The binder, an antibody Fv, covered a patch of strands, loops and short helical stretches on a putative beta-lactamase-inhibitor-like, PepSY-like protein from Cytophagales. The patch mixed acidic side chains and lysines with exposed hydrophobic ones.

Target sequence: MKRNTASLTTLAIALSTVVFAQRLAADKVPAAIKQAFAKAYPTAKAVKWDKEGKDYEASFEQGEDELSVVFDEKGQVLETEKEIKFSELPAAVQQALKGKKVKEAAIIMKGGKTMYEAEVGGKDLMFDSEGKPIK

Starting design: VH: EVQLQQSGPELVKPGASVKMSCKASGYTFTDYFIHWVKQKPGQGLEWIGYIQAGDGGTKYNEKFKGKATLTSDKSSSTAYMELSSLTSEDSAVYYCARFNNPVYWGQGTLVTVSA VL: DIVMTQSPATLSVTPGDRVSLSCRASQSILPFVHWYRQKSHESPRLLIKYAKTLESGIPSRFSGSGSGSDFTLSINSVEPEDVGVYYCQNGFSEFATFGSGTKLEIK

Computed backbone of the complex, before any changes:
Amino acid sequence: MKRNTASLTTLAIALSTVVFAQRLAADKVPAAIKQAFAKAYPTAKAVKWDKEGKDYEASFEQGEDELSVVFDEKGQVLETEKEIKFSELPAAVQQALKGKKVKEAAIIMKGGKTMYEAEVGGKDLMFDSEGKPIK
Amino acid sequence: EVQLQQSGPELVKPGASVKMSCKASGYTFTDYFIHWVKQKPGQGLEWIGYIQAGDGGTKYNEKFKGKATLTSDKSSSTAYMELSSLTSEDSAVYYCARFNNPVYWGQGTLVTVSA
Amino acid sequence: DIVMTQSPATLSVTPGDRVSLSCRASQSILPFVHWYRQKSHESPRLLIKYAKTLESGIPSRFSGSGSGSDFTLSINSVEPEDVGVYYCQNGFSEFATFGSGTKLEIK
């Protein structure tokens, strides 16, 4: 389950209780951001846009992958998220989650750092590659 | 146990076509893509393309458009690749693979194009 | 199109050596790079996913690292069984292209 956006056909609605992303029609997304997205992900399908504060998030499908990407106002990528299988998590992360019912998992690239997300009991748990919780 | 079982070796003449198979077992065939990879003797791995087993959608490396045709048969859980207008450059081992976790490879099909 | 460039083409080593194999993508794709080893007469075997994640059953002497578009596979003490050809693979796009490979051999 993604935190605040999902693909309309296959993804659950984000469960944030603090801030909701505002769904945007594609014509409300700045041209520079749509151009940056089209260049980076030319084969994307089922694209949905959300506004998060001053940032823009695309949620989409690409081949076998379900992805989201957050852009700043200038079209720079701030965050990339890809849904992954539990077995694709680092072994230390899998061990930290042992015995829990993981509904969805993701790999996240943000600020030059790789993080891992697991949805357990409606909550998103975050880990580094060594299985240590983040925030 | 997940298995990708490929058809046996082929000895074919230049200008002919060949169709090889990749039979999947141990998982739900329609939930995954099947990728195809070429490897000439003593050379590296070259990605050909994929087929979506569920709806038959395909994507190709541009180098293989017009050379390779990917199809599948849901009822037999089998993916196929046909190579057309064969030349000696097509002599290679051809693998099918499932790259979405876990990763599985077929054992390869040797195609030898000989006059 | 994302091009994966590997170097060196061949690396000759002595057992116990620490080695590093390089892969450069034509654009920034971290962490979406995978590493395979292919032994003679075998199908490729996945070693590392997403630049750093060791696949189940792969010895801990293997590790991966990277920043932006530059990626490294390291073996901290080479064993004779590590002979083979190592490939990096683009995991960023649906065009799952490979690097040209690095052949690891024992002197």

Binder residues carry H: or L: for the heavy or light chain and are numbered sequentially along each, while target residues have no prefix. At the start, the heavy chain met G63, E64 and the stretch from K85 to E88. The light chain reached from Y41 and T43 across K82 to P90, I107 and M109.

Every structure and binding change described here was computed, not measured. Each mutant was built on and compared with the reference, the best design up to that point.

## Mutant 1

H:Y50->N with L:T53->F was predicted to impair binding severely. L:F53 kept the threonine's contact with P90 and added S129, while H:N50 lost the tyrosine's faint touch on G63. Elsewhere, H:N101 let go of K85 and S87, and L:F95 of T43. Either swap could have unsettled those distant contacts.

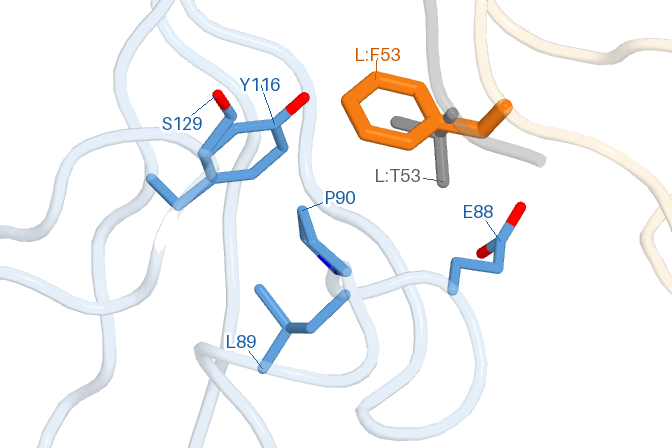
L:T53->F near E88, P90 and S129, with the old side chain gray, the new one orange and target residues blue. In every panel, a dashed line is a polar contact in that particular model; some don't hold up in repeat predictions, and the text doesn't count them.

## Mutant 2

L:L30->W, L:G91->Q, L:S93->H and L:E94->D together brought a large predicted loss. L:L30 had rested against M109 and L:E94 had hydrogen-bonded to T43 and the G63 backbone, while L:G91 and L:S93 only grazed the target. The mutant could not be placed reliably. Three side chains grew, so crowding was possible, but no single swap could be blamed.

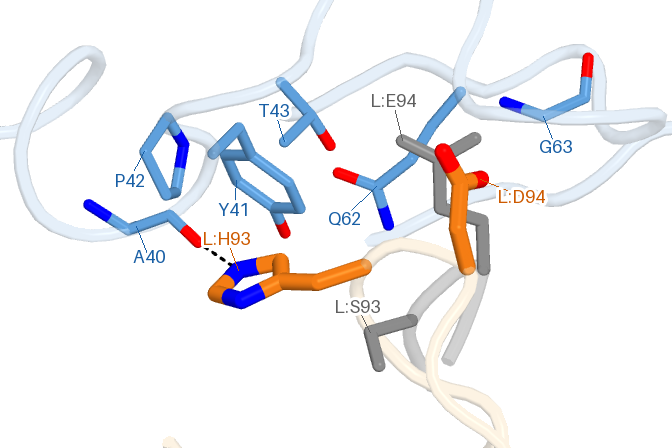
L:E94->D and L:S93->H near T43, Q62 and G63.

## Mutant 3

For H:Y50->V with L:P31->A, computed binding was far weaker than the reference's. No dependable binding geometry emerged. Alanine offered less surface than the proline that had lain against I107 and M109. This was also another loss involving H:Y50, which hardly reached the target and may instead have supported neighbouring loops.

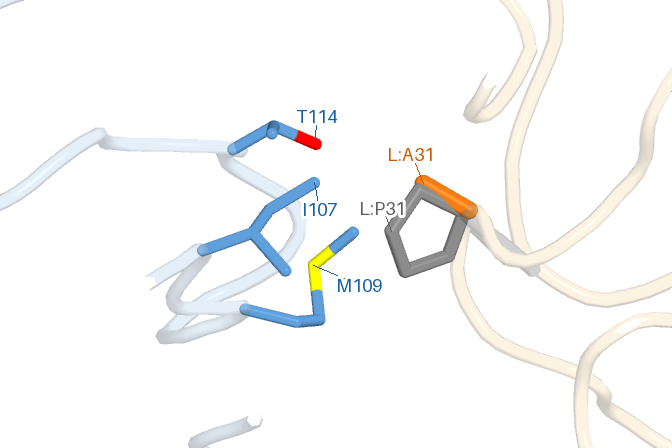
L:P31->A beside I107, M109 and T114, laid onto the earlier design's pose.

## Mutant 4

The mutant carrying H:F33->N, L:G91->R, L:E94->L and L:F95->L was expected to bind far more weakly. Its placement was uncertain. The swaps removed the aromatic rings lying against G63, E64 and T43, along with the carboxylate that bonded to T43, and put an arginine near the like-charged K82. Any of these could have contributed.

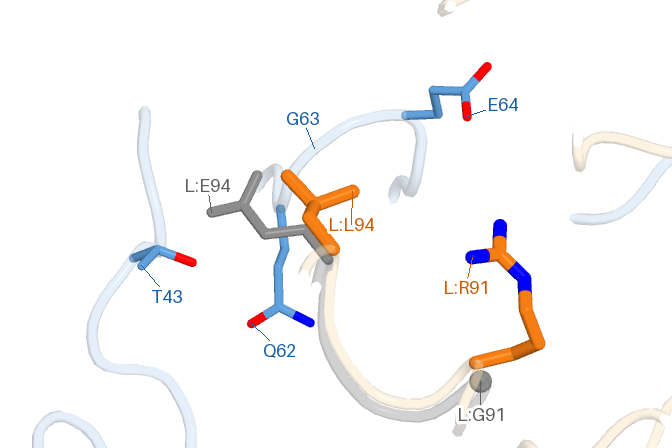
L:E94->L and L:G91->R near T43, G63 and E64, laid onto the earlier design's pose.

## Mutant 5

With L:Y50->V in place, modelled binding fell far below the reference's. The tyrosine in CDR-L2 had nestled among K82, I84, E88 and I107, hydrogen-bonding to both charged residues. With valine, the complex had no trustworthy pose. Since this swap came alone, it suggested that a small hydrophobic side chain could not replace the ring's reach and broad surface.

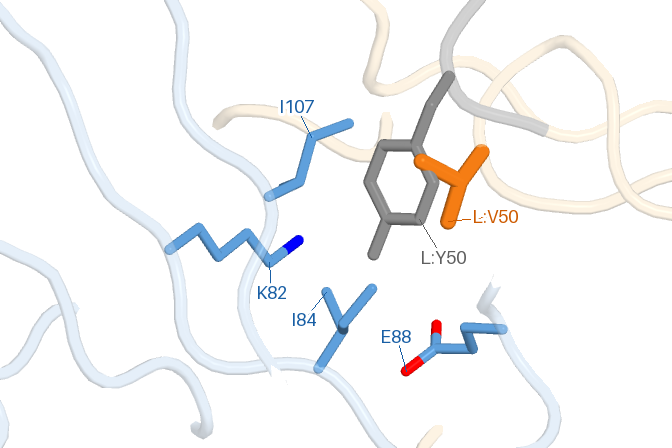
L:Y50->V among K82, I84, E88 and I107.

## Mutant 6

Incorporating H:Y32->V, H:F33->W, L:L30->V and L:K49->F sharply reduced predicted affinity. H:W33 still covered G63 and E64, and L:F49 still met E88, though without a complementary charge. Neither valine held a steady contact, so L:L30's contact with M109 was gone. E64 gained a contact with H:N100 but lost its hydrogen bonds to H:H35 and the H:33 backbone, and H:R98 came near the like-charged K85. The damage may have been cumulative.

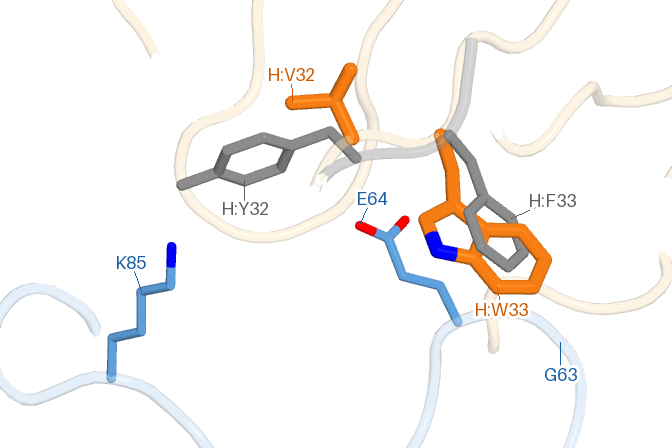
H:F33->W and H:Y32->V near G63, E64 and K85.

## Mutant 7

H:N101->Y, L:G91->Y, L:F92->D and L:E94->D were predicted to impair binding greatly. H:N101 had hydrogen-bonded to S87 while touching K85 and E88, and L:F92 had leaned on Y41. The mutant found no convincing position. Added bulk and the loss of a ring beside Y41 were plausible, untested causes.

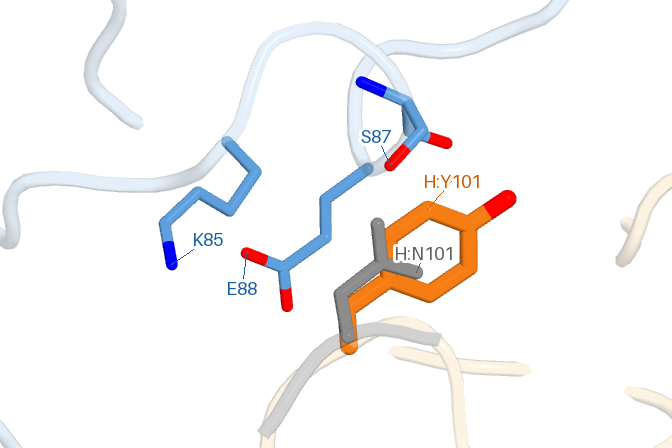
H:N101->Y near K85, S87 and E88, laid onto the earlier design's pose.

## Mutant 8

L:Y50->S alone gave a large predicted loss. The pose shifted, and serine merely brushed I107, retaining none of the tyrosine's contacts with K82, I84 or E88. Taken with the valine result, this implied that neither a short polar side chain nor a short hydrophobic one could fill the site.

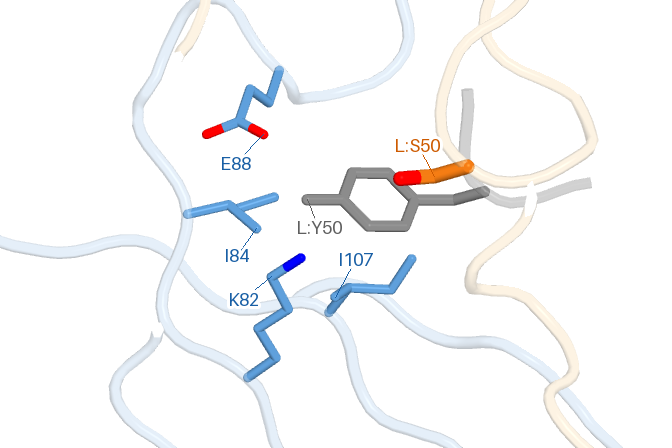
L:Y50->S among K82, I84, E88 and I107.

## Mutant 9

For H:N100->K, computed binding was stronger than the reference's. The asparagine in CDR-H3 had only skimmed E64 and K85. Lysine lay along E64, hydrogen-bonded to its backbone and formed a salt bridge with D65. A long, positive side chain evidently suited this acidic pair, even though H:N101 lost touch with K85. This mutant became the reference.

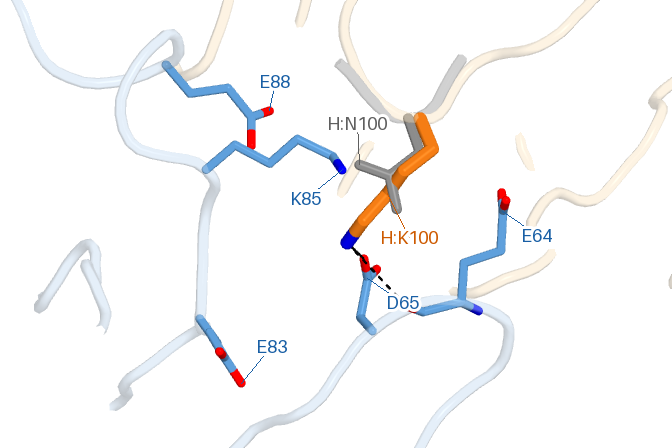
H:N100->K near E64, D65 and K85.

## Mutant 10

The combination of H:Y32->L, H:F33->H, L:Y50->K and L:G91->W was expected to bind far more weakly. The heavy-chain replacements largely preserved their predecessors' contacts, and L:W91 added packing against K82. L:K50 reached E88 and I107 but no longer touched K82 or I84. Given the earlier single swaps, losing that tyrosine was the leading suspect.

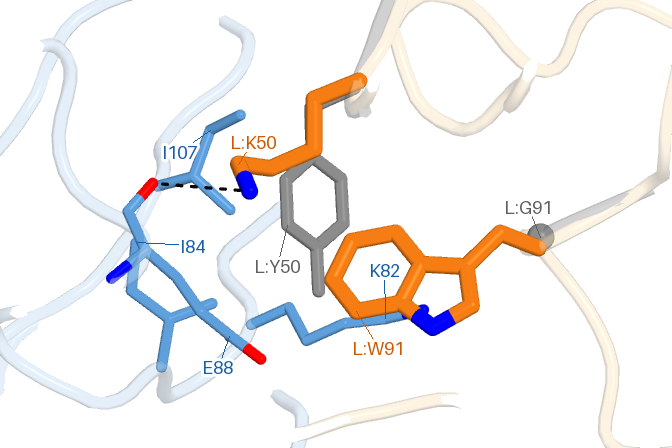
L:Y50->K and L:G91->W near K82, I84, E88 and I107.

## Mutant 11

With L:P31->L, L:K52->I, L:F92->Q and L:E94->S in place, modelled binding was far weaker. L:L31 kept T114 but lost I107 and M109, and L:I52 gave up the lysine's hydrogen bond to S129. L:Q92 left Y41, L:S94 left T43, and the H:K100 salt bridge disappeared. New contacts elsewhere, including L:F32 with L67, apparently did not compensate.

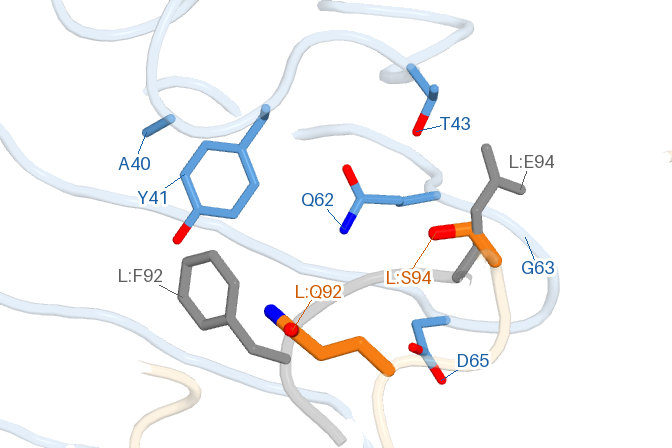
L:E94->S and L:F92->Q near Y41, T43, Q62 and G63.

## Mutant 12

Incorporating L:P31->V and L:E94->D raised predicted affinity, and both swaps were carried forward. L:V31 held M109 but gave up I107 and T114, while neighbouring L:L30 gained T80. The shorter L:D94 kept the hydrogen bond to T43 and sat against Q62 and G63, losing the bond to the G63 backbone. These trades did not clearly explain the gain. L:E94->D had also appeared in mutants 2 and 7, a reminder that a group's result cannot be assigned to each member.

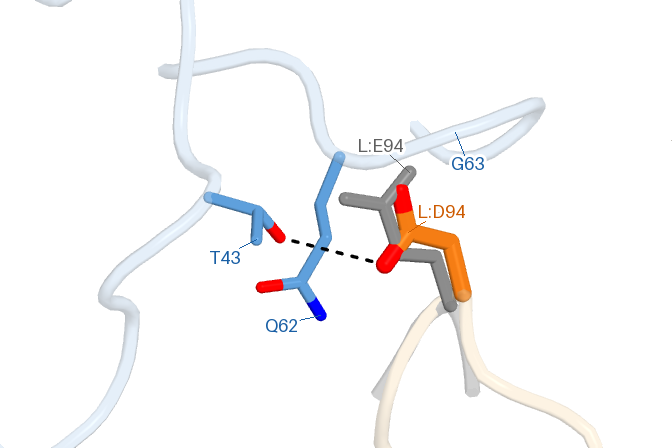
L:E94->D beside T43, Q62 and G63.

## Mutant 13

L:T53->S was predicted to impair binding. Threonine had made only glancing contact with E88, L89, P90 and Y116, whereas serine formed a hydrogen bond to the E88 backbone. The new bond was not enough, perhaps because threonine's methyl group helped fill the space or steady the loop.

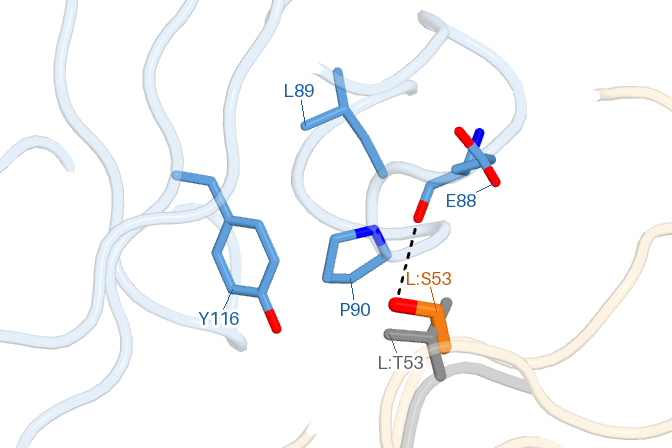
L:T53->S near E88, L89, P90 and Y116.

## Mutant 14

L:V31->I with L:D94->R produced a large predicted loss. No reliable pose remained. Isoleucine added just one carbon beside M109, whereas arginine replaced the small acidic partner of T43 with a long, positive one. The latter seemed the likelier cause, though it was not tested alone.

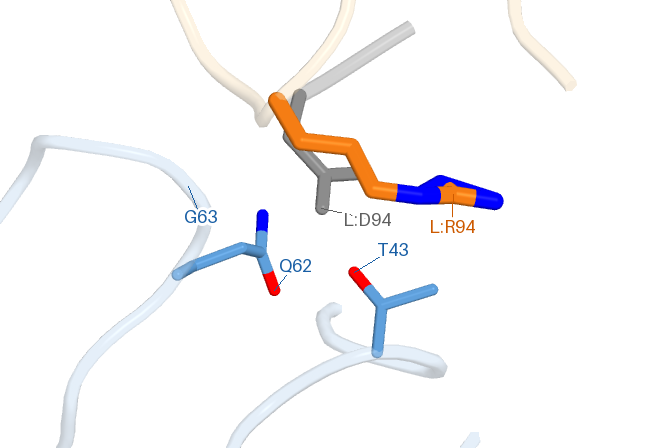
L:D94->R beside T43, Q62 and G63.

## Mutant 15

For H:F33->Y, computed binding was on par with the reference's. Tyrosine preserved the contacts with G63 and E64 and added a hydrogen bond to the G63 backbone. H:Y32 and H:N101 gained bonds to K85, but H:R98 also approached that lysine, possibly offsetting them. The reference kept its phenylalanine.

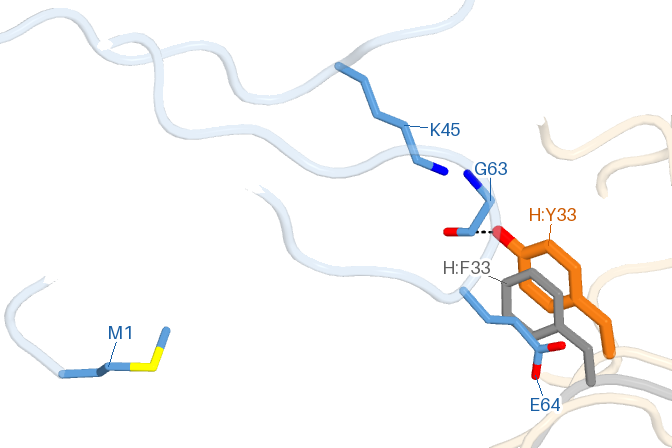
H:F33->Y beside G63 and E64.

## Mutant 16

The mutant carrying H:P102->G, L:G91->K, L:F95->A and L:A96->R was expected to bind more strongly, and it became the reference. L:A96 had made no steady contact, but L:R96 formed salt bridges with E64 and D65, despite lying near K82. L:K91 kept the glycine's backbone bond to K82, H:G102 grazed E88, and L:95 stayed off the target. Meanwhile H:K100 lost its bridge to D65, H:F33 its backbone bond to E64, and H:N101 its bond to S87. The arginine offered the most plausible explanation, but no mutant isolated it.

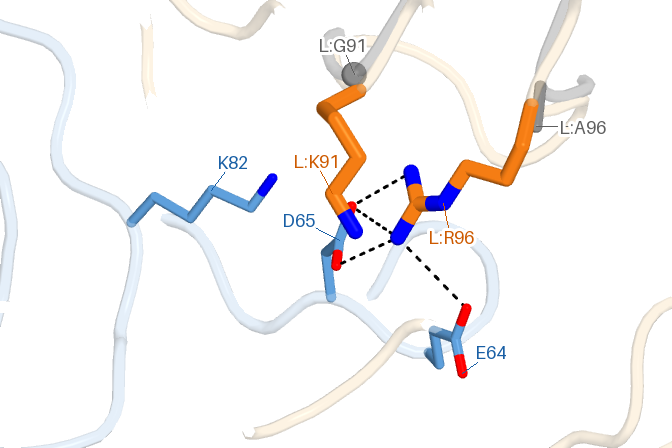
L:G91->K and L:A96->R near E64, D65 and K82.

## What the predictions favored

Mutant 16 was the best design overall, with a confidently modelled interface and far stronger predicted binding than the start. It carried H:N100->K, H:P102->G, L:P31->V, L:G91->K, L:E94->D, L:F95->A and L:A96->R.

Final design: VH: EVQLQQSGPELVKPGASVKMSCKASGYTFTDYFIHWVKQKPGQGLEWIGYIQAGDGGTKYNEKFKGKATLTSDKSSSTAYMELSSLTSEDSAVYYCARFKNGVYWGQGTLVTVSA VL: DIVMTQSPATLSVTPGDRVSLSCRASQSILVFVHWYRQKSHESPRLLIKYAKTLESGIPSRFSGSGSGSDFTLSINSVEPEDVGVYYCQNKFSDARTFGSGTKLEIK

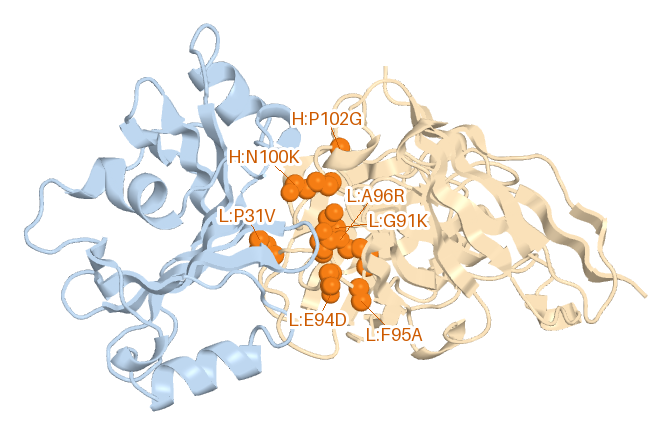
The whole final complex, with the target pale blue, the binder pale orange and side chains that differ from the start as orange spheres.

The predictions most clearly favored tyrosine at L:50, spanning K82, I84, E88 and I107, and positive charge facing E64 and D65, supplied by H:K100 and probably L:R96. Around E64 they also retained the hydrogen bond from H:H35 and an aromatic ring at H:33, where phenylalanine and tyrosine served equally. Threonine was preferred to serine at L:53, beside P90.

Less firmly, because the evidence came from combined swaps, they favored hydrophobic residues at L:30 and L:31 against M109, phenylalanine at L:92 against Y41, and an acidic residue at L:94 near T43 and G63.

They argued against shrinking L:Y50 and, more tentatively, against replacing H:Y50 or losing the acid at L:94. An extra hydrogen bond alone was no assurance of better predicted binding.